The binder, an antibody Fv, covers a surface made mostly of β-strands and loops on a DUF3127 domain-containing protein from Bacteroidota. All structures and outcomes here are computed predictions, not assay measurements.

Target: MQMEARISQIMDEQVISDRFRKREFVVQTKEQYPQTLCFEFTQDKTGVLDSYTGGQEVVIEFNVRGREWTPPQGGATRYYTTLQAWKMSPLAQSASSAPPTDLPPAGQPFAPSGADNSVLDDDLPF

Starting design: VH: QVQLQESGPGLVKPSETLSLTCSVSGGSGSNISYTWIRQPPGKGLEWVGYIFNGERIYYNPSLKSRITISVAPSKNHFSLELTSMTAADTAVYYCARLDLGTSYLDEYWGQGTLVTVSS VL: DIVMTQSPVSLPVTPGEPASISCNSSQSLLYSVGVNFLDWYLQKPGQSPKLMIYLGSTRAFGVPDRFSGSGSGTDFTLKISRVEAEDVGVYYCMQNYQGPKTFGPGTRVDIK

Predicted structure:
């Protein structure tokens, strides 16, 4: 799946165990009524985010991952959905295929998007 | 290529302290796990404990009061001390190293060293 | 402690045929979607254990694609699509969801 979005926040890397690390980032979709979505890179892909900052517009390539879980003792089944990114590229430079330029660290909260969100396919996991 | 080699005594008297060293050659990285595992002769594997990033230490609770694991500042070796040895501690002791910072996980193990607890 | 069980205890195999090993945990090993803290090891005769599969289904470096891990939560399976003679040994599952890390009792895979 692919989506155009504006980065609002890049989180610090989380080392969950000696087997698994991840890094979350929050974006705003580029549609008329923007949605706030949390994506993640995992393992060695967490380094992709080093080249980006908040406010930057990007194209995100991702998988929608879902699963159910039922407590071992019984009870209600829970459903979990994750937006797992595997590639990201700058939107402003996507036509030229130029590499992203390193930017200052993200420091600003997401602002509601009024710009250019109509070009992103609203193919959301929900 | 990362290589690991256990060294230490093959025979330990009851109530004495086992001291093993794992020498590590090759490789460096980020988010490194150093682990000790043991296998009693003819039996399965038992996790002993590990140290992650030189800071987070986890011991098997059944052994916790008797274990010390440490990593040399050079990261060229790490060690296991196990006090108050008994016959139940007779096993092949393995050291292992994992680098979480790579694009794949390739855990390297030593060859193992047999430690026998006997009078 | 999380108790790990495996079946079968012994698995005689014919080269070229598929094989399947089950692992069960006393509680869920699921961390997040597609991420289970369950590893598979192979200990070949006279050798140290080698990591084969981690996080439930991810092959470690250099592991042939005839090996696959599946399952989630409490039930896991290691499959070998076409067994080769070099695949003999004892297969262990291990949980790393919480301390202490615990191994299953092992499944011995031998040629018939």
């Amino acid at each position: 799946m692919q989506m155009e979005a504006r980065i609002s926040q890049i989180m610090d890397e989380q080392v969950i165990s000696d087997r698994f690390r991840k890094r979350e980032f929050v974006v705003q979709t580029k549609e008329q009524y923007p949605q706030t979505l949390c994506f993640e890179f995992t393992q060695d892909k967490t380094g992709v985010l080093d080249s980006y900052t908040g406010g930057q517009e990007v194209v995100i390539e991702f998988n929608v991952r879902g699963r159910e879980w039922t407590p071992p003792q019984g009870g209600a089944t829970r459903y979990y959905t994750t937006l797992q990114a595997w590639k990201m590229s700058p939107l402003a430079q996507s036509a030229s295929s130029a590499p992203p330029t390193d930017l200052p660290p993200a420091g600003q909260p997401f602002a509601p998007s009024g710009a250019d969100n109509s070009v992103l396919d609203d193919d959301l996991p929900f | 290529q990362v290589q690991l080699q256990e060294s230490g005594p093959g025979l330990v008297k009851p109530s004495e302290t086992l001291s093993l060293t794992c020498s590590v050659s090759g490789g460096s990285g980020s988010n490194i796990s150093y682990t000790w595992i043991r296998q009693p002769p003819g039996k399965g594997l038992e996790w002993v404990g590990y140290i992650f990033n030189g800071e987070r230490i986890y011991y098997n609770p059944s052994l916790k009061s008797r274990i010390t694991i440490s990593v040399a500042p050079s990261k060229n070796h790490f060690s296991l001390e196990l006090t108050s040895m008994t016959a139940a501690d007779t096993a092949v002791y393995y050291c292992a190293r994992l680098d979480l910072g790579t694009s794949y996980l390739d855990e390297y193990w030593g060859q193992g060293t047999l430690v026998t607890v006997s009078s | 402690d999380i108790v790990m069980t495996q079946s079968p205890v012994s698995l005689p195999v014919t080269p070229g045929e598929p094989a399947s090993i089950s692992c069960n945990s006393s509680q869920s090993l699921l961390y997040s979607v597609g991420v289970n803290f369950l590893d598979w090891y192979l200990q070949k005769p006279g050798q140290s254990p080698k990591l084969m599969i981690y996080l439930g289904s991810t092959r470690a470096f250099g592991v042939p694609d005839r090996f696959s891990g599946s399952g989630s939560g409490t039930d896991f399976t290691l499959k070998i699509s076409r067994v080769e003679a070099e695949d003999v040994g004892v297969y262990y599952c291990m949980q790393n969801y919480q301390g202490p890390k615990t191994f299953g009792p092992g499944t011995r895979v031998d040629i018939k």

Numbering runs sequentially along each chain. Binder residues are marked VH or VL, and unmarked residues are the target's. Each variant is compared with its parent, the best design so far.

## VL 54

Framework VL Tyr54 grazes Gln43. Does swapping tyrosine 54 to glutamine make binding stronger or weaker?

Result: Much weaker, by prediction, with no reliable pose. So slight a contact hardly explains this; the ring may support neighbouring loops.

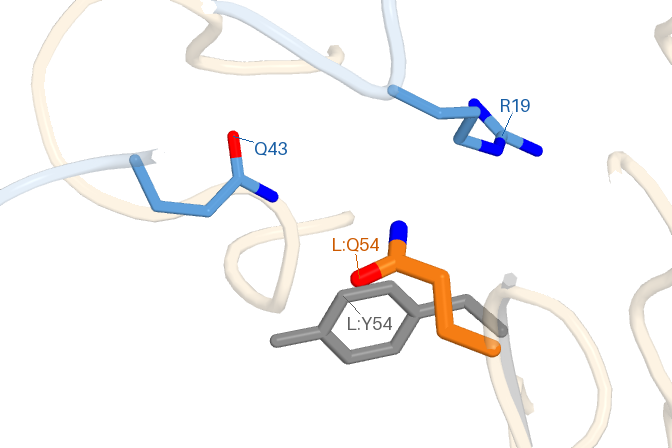
VL tyrosine 54 to glutamine, overlaid on the parent's pose near Arg19 and Gln43, with the old side chain gray, the new orange and target residues blue. Each close-up shows one of several predicted models, with close polar atoms joined by dashes; the text counts only contacts that most of the models share.

## VH 107

VH Glu107, in CDR-H3, forms a salt bridge with Arg19. Is glutamate 107 to glutamine positive, negative or null for affinity?

Result: Most likely strongly negative. No dependable pose emerges. Glutamine keeps the length but drops the charge, suggesting that Arg19 needs an acidic partner.

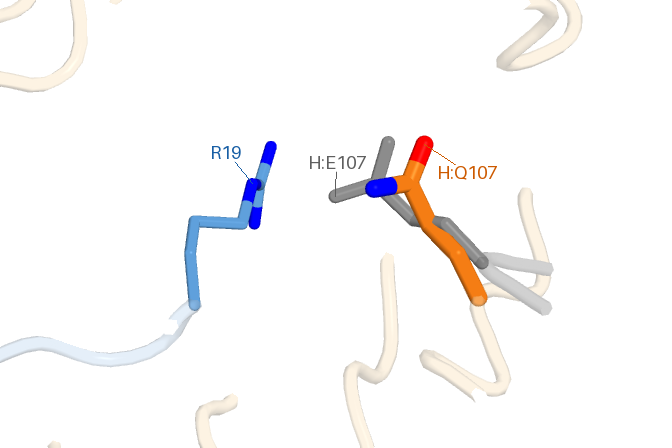
VH glutamate 107 to glutamine, overlaid on the parent's pose beside Arg19.

## VH 103 and VL 34

VH Ser103 brushes Asp44, and VL Gly34, in CDR-L1, brushes Arg67. Are serine 103 to lysine and glycine 34 to aspartate together an upgrade?

Result: Yes, a large predicted upgrade, and the new parent. VH Lys103 packs against Asp44, while VL Asp34 grazes Arg65. Each brings an opposite charge near its partner, so either or both may help.

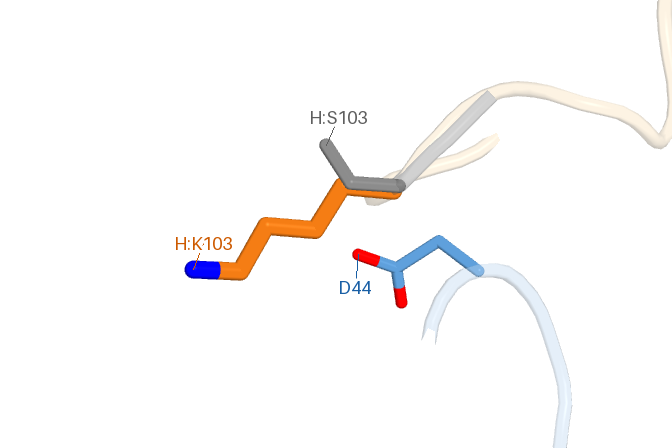
VH serine 103 to lysine, beside Asp44.

## VH 31 and VL 37

VH Asn31, in CDR-H1, skims Glu13, Val15 and Arg21. VL Phe37 rests on Ile16, Ser17 and Phe20. Do asparagine 31 to aspartate and phenylalanine 37 to asparagine strengthen or weaken binding?

Result: Modelled binding is much weaker, and the pose shifts. VH Asp31 sits near the like-charged Glu13, and VL Asn37 only grazes Ser17. Repulsion and lost hydrophobic packing are both plausible causes.

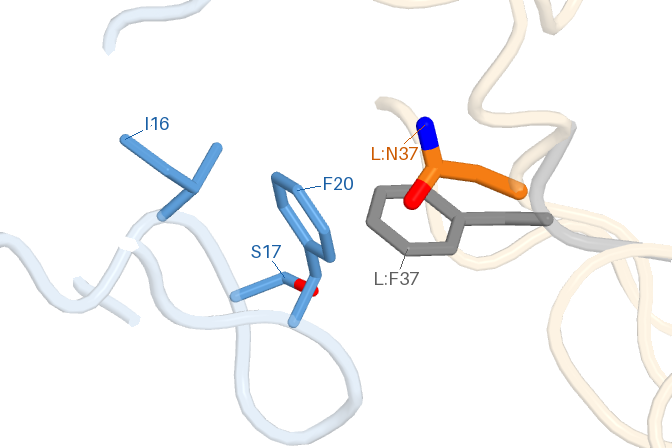
VL phenylalanine 37 to asparagine, with Ile16, Ser17 and Phe20.

## VH 107 and VL 34

VH Glu107 pairs with Arg19, and VL Asp34 lightly touches Arg65. How do glutamate 107 to aspartate and aspartate 34 to glycine rate for affinity?

Result: Strongly negative, the prediction says. The pose moves, and neither new residue holds a contact. Aspartate may be too short to reach Arg19, though removing the VL charge could also matter.

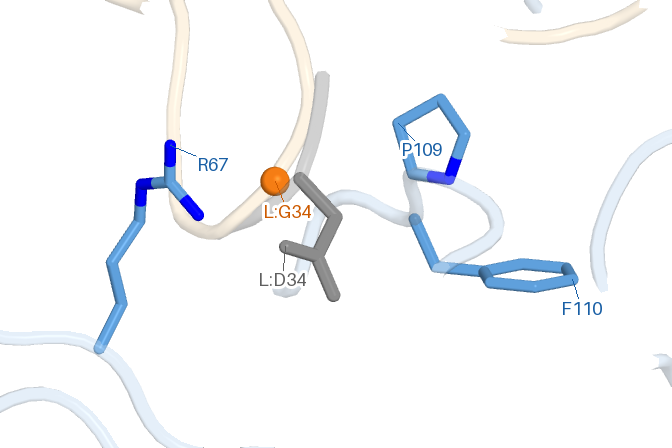
VL aspartate 34 to glycine, with the parent overlaid on the variant's pose near Arg67, Pro109 and Phe110.

## VL 30 and 31

VL Leu30 lies against Arg67. VL Tyr31 packs against Ile16 and Phe20 and hydrogen-bonds to Lys22. Do leucine 30 to proline and tyrosine 31 to phenylalanine improve on the parent?

Result: No, a predicted downgrade. VL Pro30 has no lasting contact, and VL Phe31 merely brushes Arg67. The missing hydroxyl costs a hydrogen bond, and proline may reshape the loop.

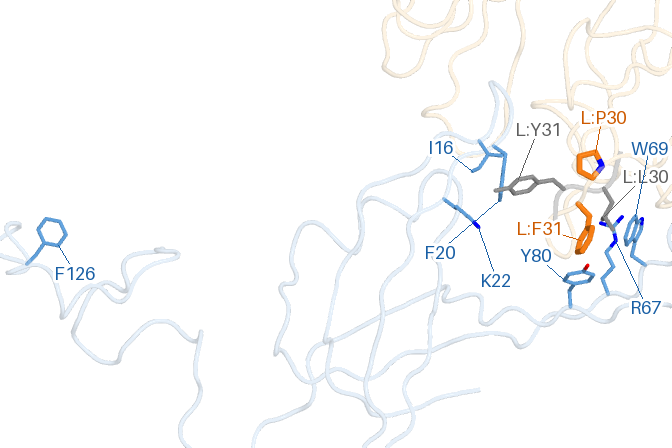
VL leucine 30 to proline and tyrosine 31 to phenylalanine, with Ile16, Phe20, Lys22 and Arg67.

## VL 55

VL Leu55, in CDR-L2, sits against Arg19 and Phe20. Is binding stronger or weaker with leucine 55 to tryptophan?

Result: Much weaker, as computed. VL Trp55 hydrogen-bonds to the Arg19 backbone and packs against Phe20 and Gln43, but the pose shifts. The ring is probably too bulky for the original fit.

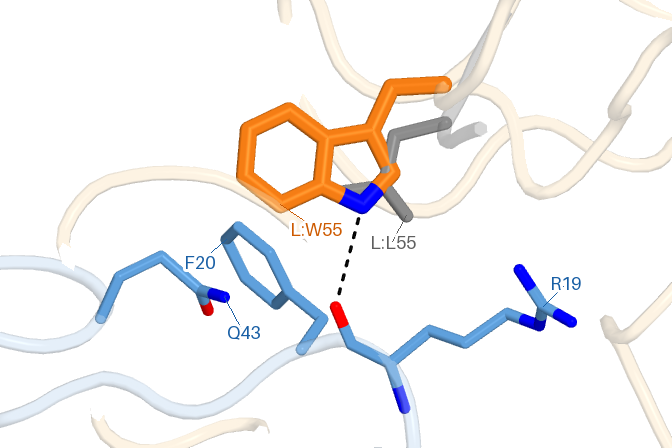
VL leucine 55 to tryptophan, with Arg19, Phe20 and Gln43.

## VH 100, VH 102 and VL 35

VH Leu100 lies along Asp18 through Arg21, its backbone hydrogen-bonded to Arg21. VH Thr102 grazes Asp44, and VL Val35 contacts Phe20. Are leucine 100 to histidine, threonine 102 to isoleucine and valine 35 to threonine positive, negative or null?

Result: Most likely strongly negative, with no trustworthy pose. Added polarity around Phe20 may be responsible, but no swap is isolated.

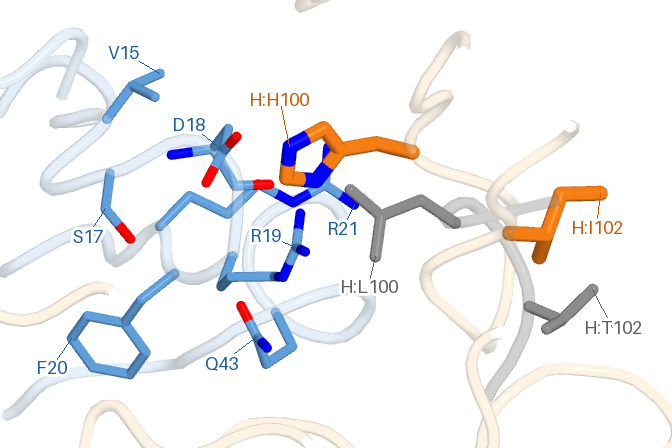
VH leucine 100 to histidine and threonine 102 to isoleucine, near Asp18 through Arg21 and Gln43.

## VH 103 and VL 34

VH Lys103 leans on Asp44, and VL Asp34 skims Arg65. Is lysine 103 to arginine with aspartate 34 to glycine an upgrade?

Result: No, a large predicted downgrade. VH Arg103 gains a salt bridge with Asp44 but approaches the positive Lys45, and VL Gly34 keeps no contact. Both variants restoring this glycine fare badly, hinting that the aspartate matters.

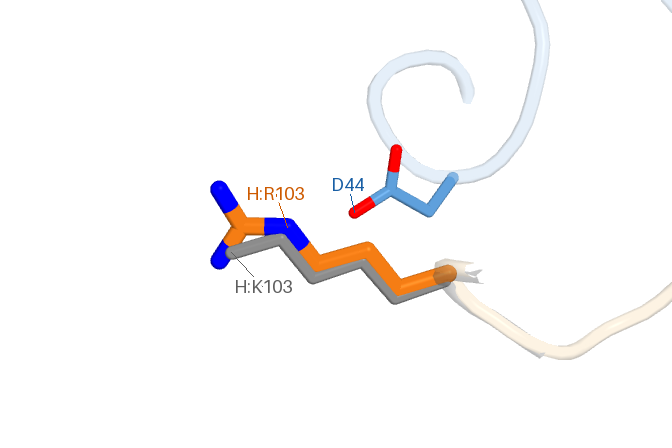
VH lysine 103 to arginine beside Asp44, with the parent overlaid on the variant's pose.

## VH 100, VL 31 and VL 34

VH Leu100 spans Asp18 through Arg21. VL Tyr31 meets Ile16, Phe20 and Lys22, and VL Asp34 grazes Arg65. Which way do leucine 100 to valine, tyrosine 31 to threonine and aspartate 34 to glutamine move binding?

Result: Much weaker, by prediction, and the pose is uncertain. Smaller side chains may leave gaps around Phe20, and the lost charge may contribute.

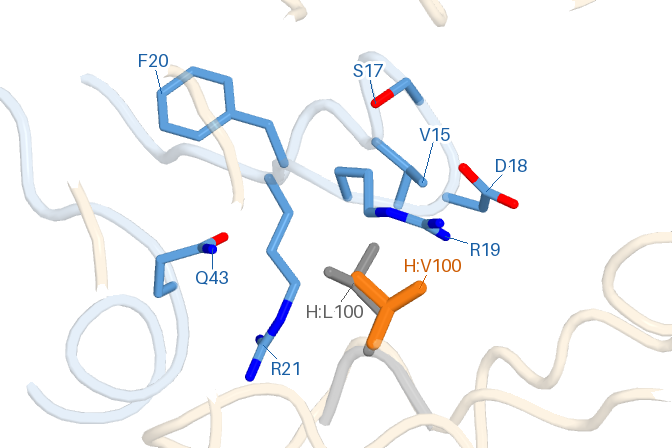
VH leucine 100 to valine, overlaid on the parent's pose near Asp18 through Arg21.

## VH 102 and 103

VH Thr102 brushes Asp44, and VH Lys103 packs against it. How do threonine 102 to tyrosine and lysine 103 to tyrosine rate for affinity?

Result: Strongly negative, most likely. VH Tyr102 contacts Asp44 and Gly47, but VH Tyr103 hardly reaches Asp44, and VH Leu100 loses its backbone bond to Arg21. The rings may distort CDR-H3, which also loses a positive charge.

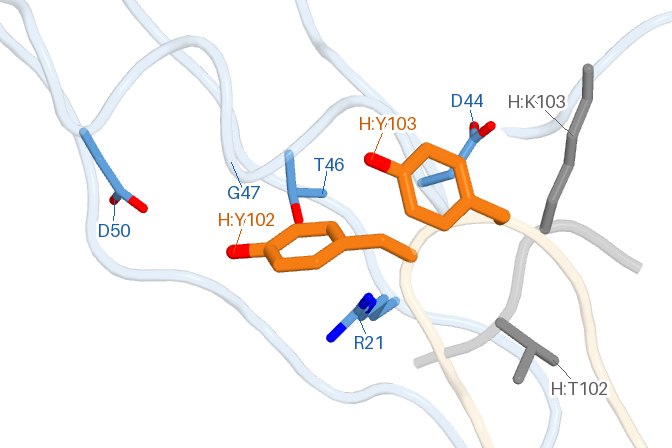
VH threonine 102 to tyrosine and lysine 103 to tyrosine near Arg21, Asp44 and Gly47, with the parent overlaid on the variant's pose.

## VL 33

VL Val33 rests on Arg65, Gly66, Tyr80 and Thr82. Is valine 33 to proline an upgrade?

Result: Yes, a predicted upgrade, and it becomes the parent. VL Pro33 keeps those contacts and adds Thr81 and a backbone hydrogen bond to Arg67. Nearby, VL Ser28 meets Trp69 and VL Leu30 meets Tyr80. Proline probably holds CDR-L1 in a shape that fits these strands.

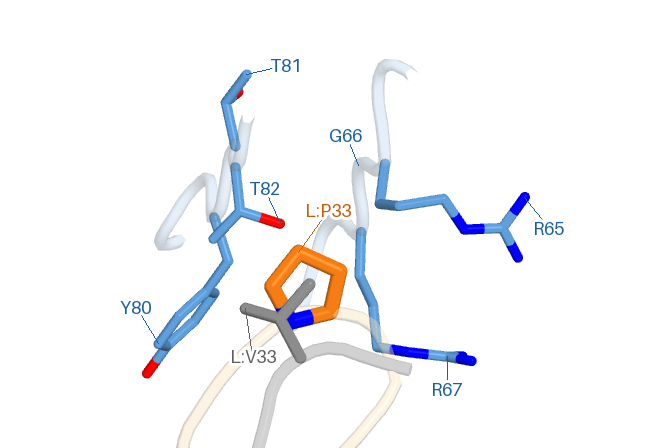
VL valine 33 to proline, with Arg65 through Arg67 and Tyr80 through Thr82.

## VH 57, VL 30 and VL 39

VH Ile57 has no stable target contact. VL Leu30 touches Arg67, Trp69 and Tyr80, and VL Asp39 forms a salt bridge with Arg19. Do isoleucine 57 to leucine, leucine 30 to isoleucine and aspartate 39 to tyrosine strengthen or weaken binding?

Result: Expected binding is much weaker, with no credible pose. Replacing an acid at Arg19 is the likeliest cause, though it is not tested alone.

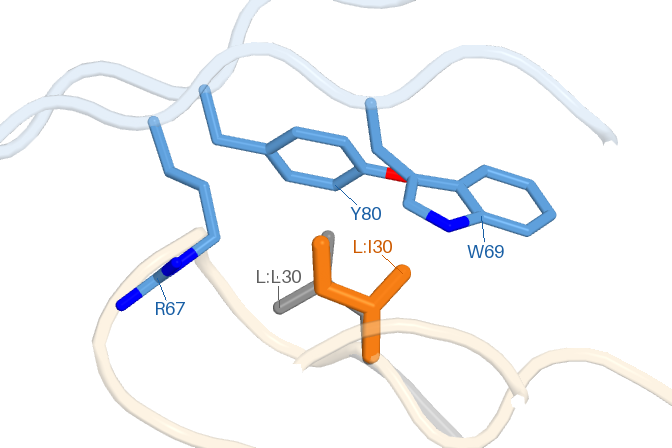
VL leucine 30 to isoleucine, overlaid on the parent's pose near Arg67, Trp69 and Tyr80.

## VH 105 and VL 31

VH Leu105 flanks Arg19, and VL Tyr31 contacts Ile16, Phe20 and Lys22. Are leucine 105 to tyrosine and tyrosine 31 to arginine positive, negative or null?

Result: Most likely strongly negative, and no pose is convincing. Tyrosine may crowd Arg19, while arginine may be repelled by Lys22.

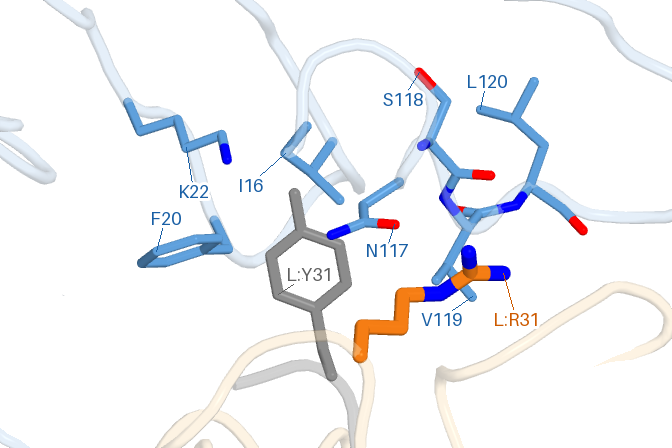
VL tyrosine 31 to arginine, overlaid on the parent's pose near Ile16, Phe20 and Lys22.

## VH 105

VH Leu105 packs against Arg19. Is leucine 105 to alanine an upgrade?

Result: No, a modelled downgrade. VH Ala105 loses the contact, and VH Gly101 loses its backbone bond to Arg21. Leucine seems to brace both Arg19 and its own loop.

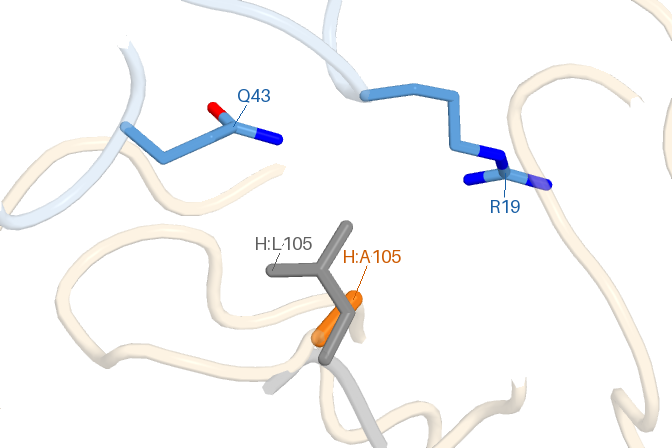
VH leucine 105 to alanine, with Arg19 and Gln43.

## VH 50, VH 56 and VL 28

In CDR-H2, VH Tyr50 rests against Asp18, while VH Arg56 has no regular partner. VL Ser28 contacts Trp69. Is binding stronger or weaker with tyrosine 50 to histidine, arginine 56 to aspartate and serine 28 to glycine?

Result: Weaker, by prediction. VH His50 and VL Gly28 only graze their partners, and VH Asp56 finds none. Thinner packing may explain the decline.

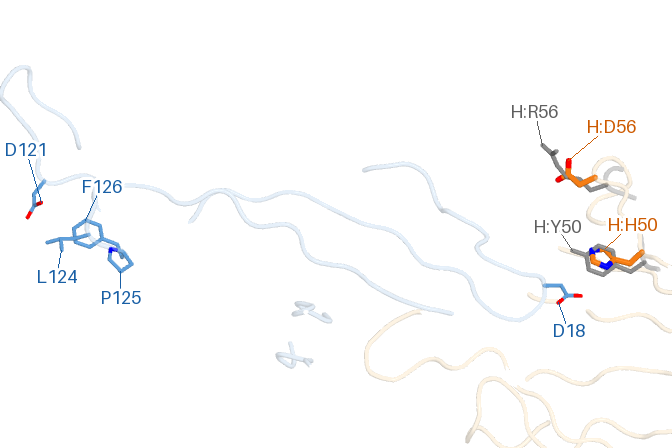
VH tyrosine 50 to histidine and arginine 56 to aspartate, with Asp18, Asp121 and Leu124 through Phe126.

## VH 31, VL 28 and VL 55

VH Asn31 skims Glu13, Val15 and Arg21. VL Ser28 touches Trp69, and VL Leu55 packs against Arg19 and Phe20. How do asparagine 31 to histidine, serine 28 to methionine and leucine 55 to isoleucine rate for affinity?

Result: Positive, most likely, and all are kept. VH His31 hydrogen-bonds to Glu13 and packs against Arg21, while VL Met28 and VL Ile55 preserve the earlier contacts. Histidine's firmer contacts may help, but the credit cannot be divided.

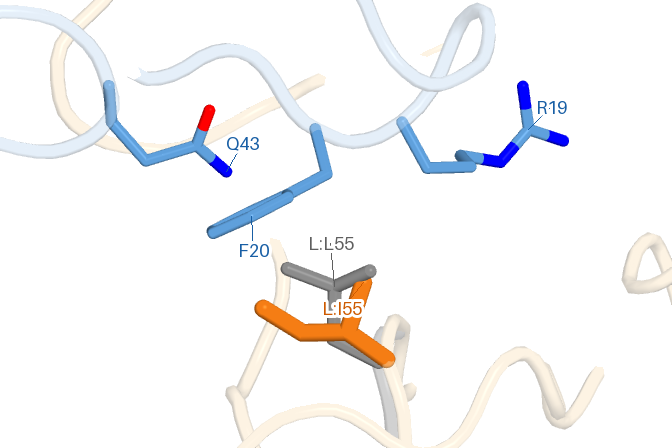
VL leucine 55 to isoleucine, with Arg19, Phe20 and Gln43.

## The resulting design

The best design carries VH His31 and Lys103 with VL Met28, Pro33, Asp34 and Ile55. It is predicted to bind far better than the start, with a confidently modelled interface in which VL Asp34 forms a salt bridge with Arg65.

Final design: VH: QVQLQESGPGLVKPSETLSLTCSVSGGSGSHISYTWIRQPPGKGLEWVGYIFNGERIYYNPSLKSRITISVAPSKNHFSLELTSMTAADTAVYYCARLDLGTKYLDEYWGQGTLVTVSS VL: DIVMTQSPVSLPVTPGEPASISCNSSQMLLYSPDVNFLDWYLQKPGQSPKLMIYIGSTRAFGVPDRFSGSGSGTDFTLKISRVEAEDVGVYYCMQNYQGPKTFGPGTRVDIK

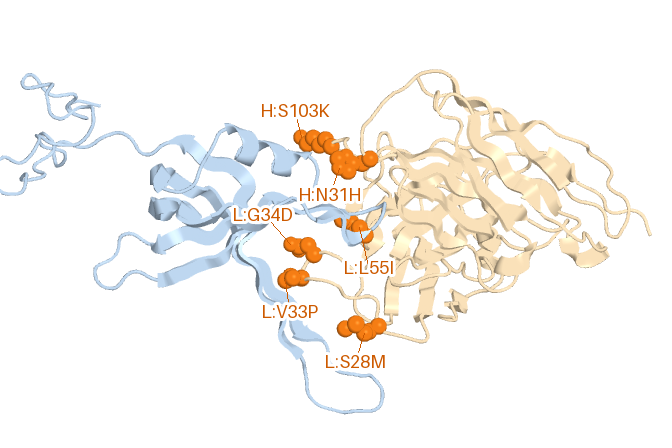
The whole final complex, target pale blue and binder pale orange, with side chains that differ from the start as orange spheres.

## What this target wants

The predictions favor enclosing Arg19 with acids, VH Glu107 and VL Asp39, and with leucines at VH 100 and 105. Neighbouring Asp18 takes a hydrogen bond from VH Ser33, packing from VH Tyr50 and Phe52, and a salt bridge from VL Lys101. Phe20 suits aromatic VL Tyr31 and Phe37 alongside modest aliphatic side chains at VL 35 and 55.

Further out, the models favor proline at VL 33 against the strands bearing Arg65 and Tyr80. With less certainty about each, they also favor VL Asp34 by Arg65, VH Lys103 by Asp44 and VH His31 by Glu13.

They disfavor neutralizing VH Glu107, trimming VH Leu105, putting tryptophan at VL 55 and replacing VL Tyr54 with glutamine, despite its slight contact. Variants that shrink the side chains around Phe20 or make them more polar also fare poorly.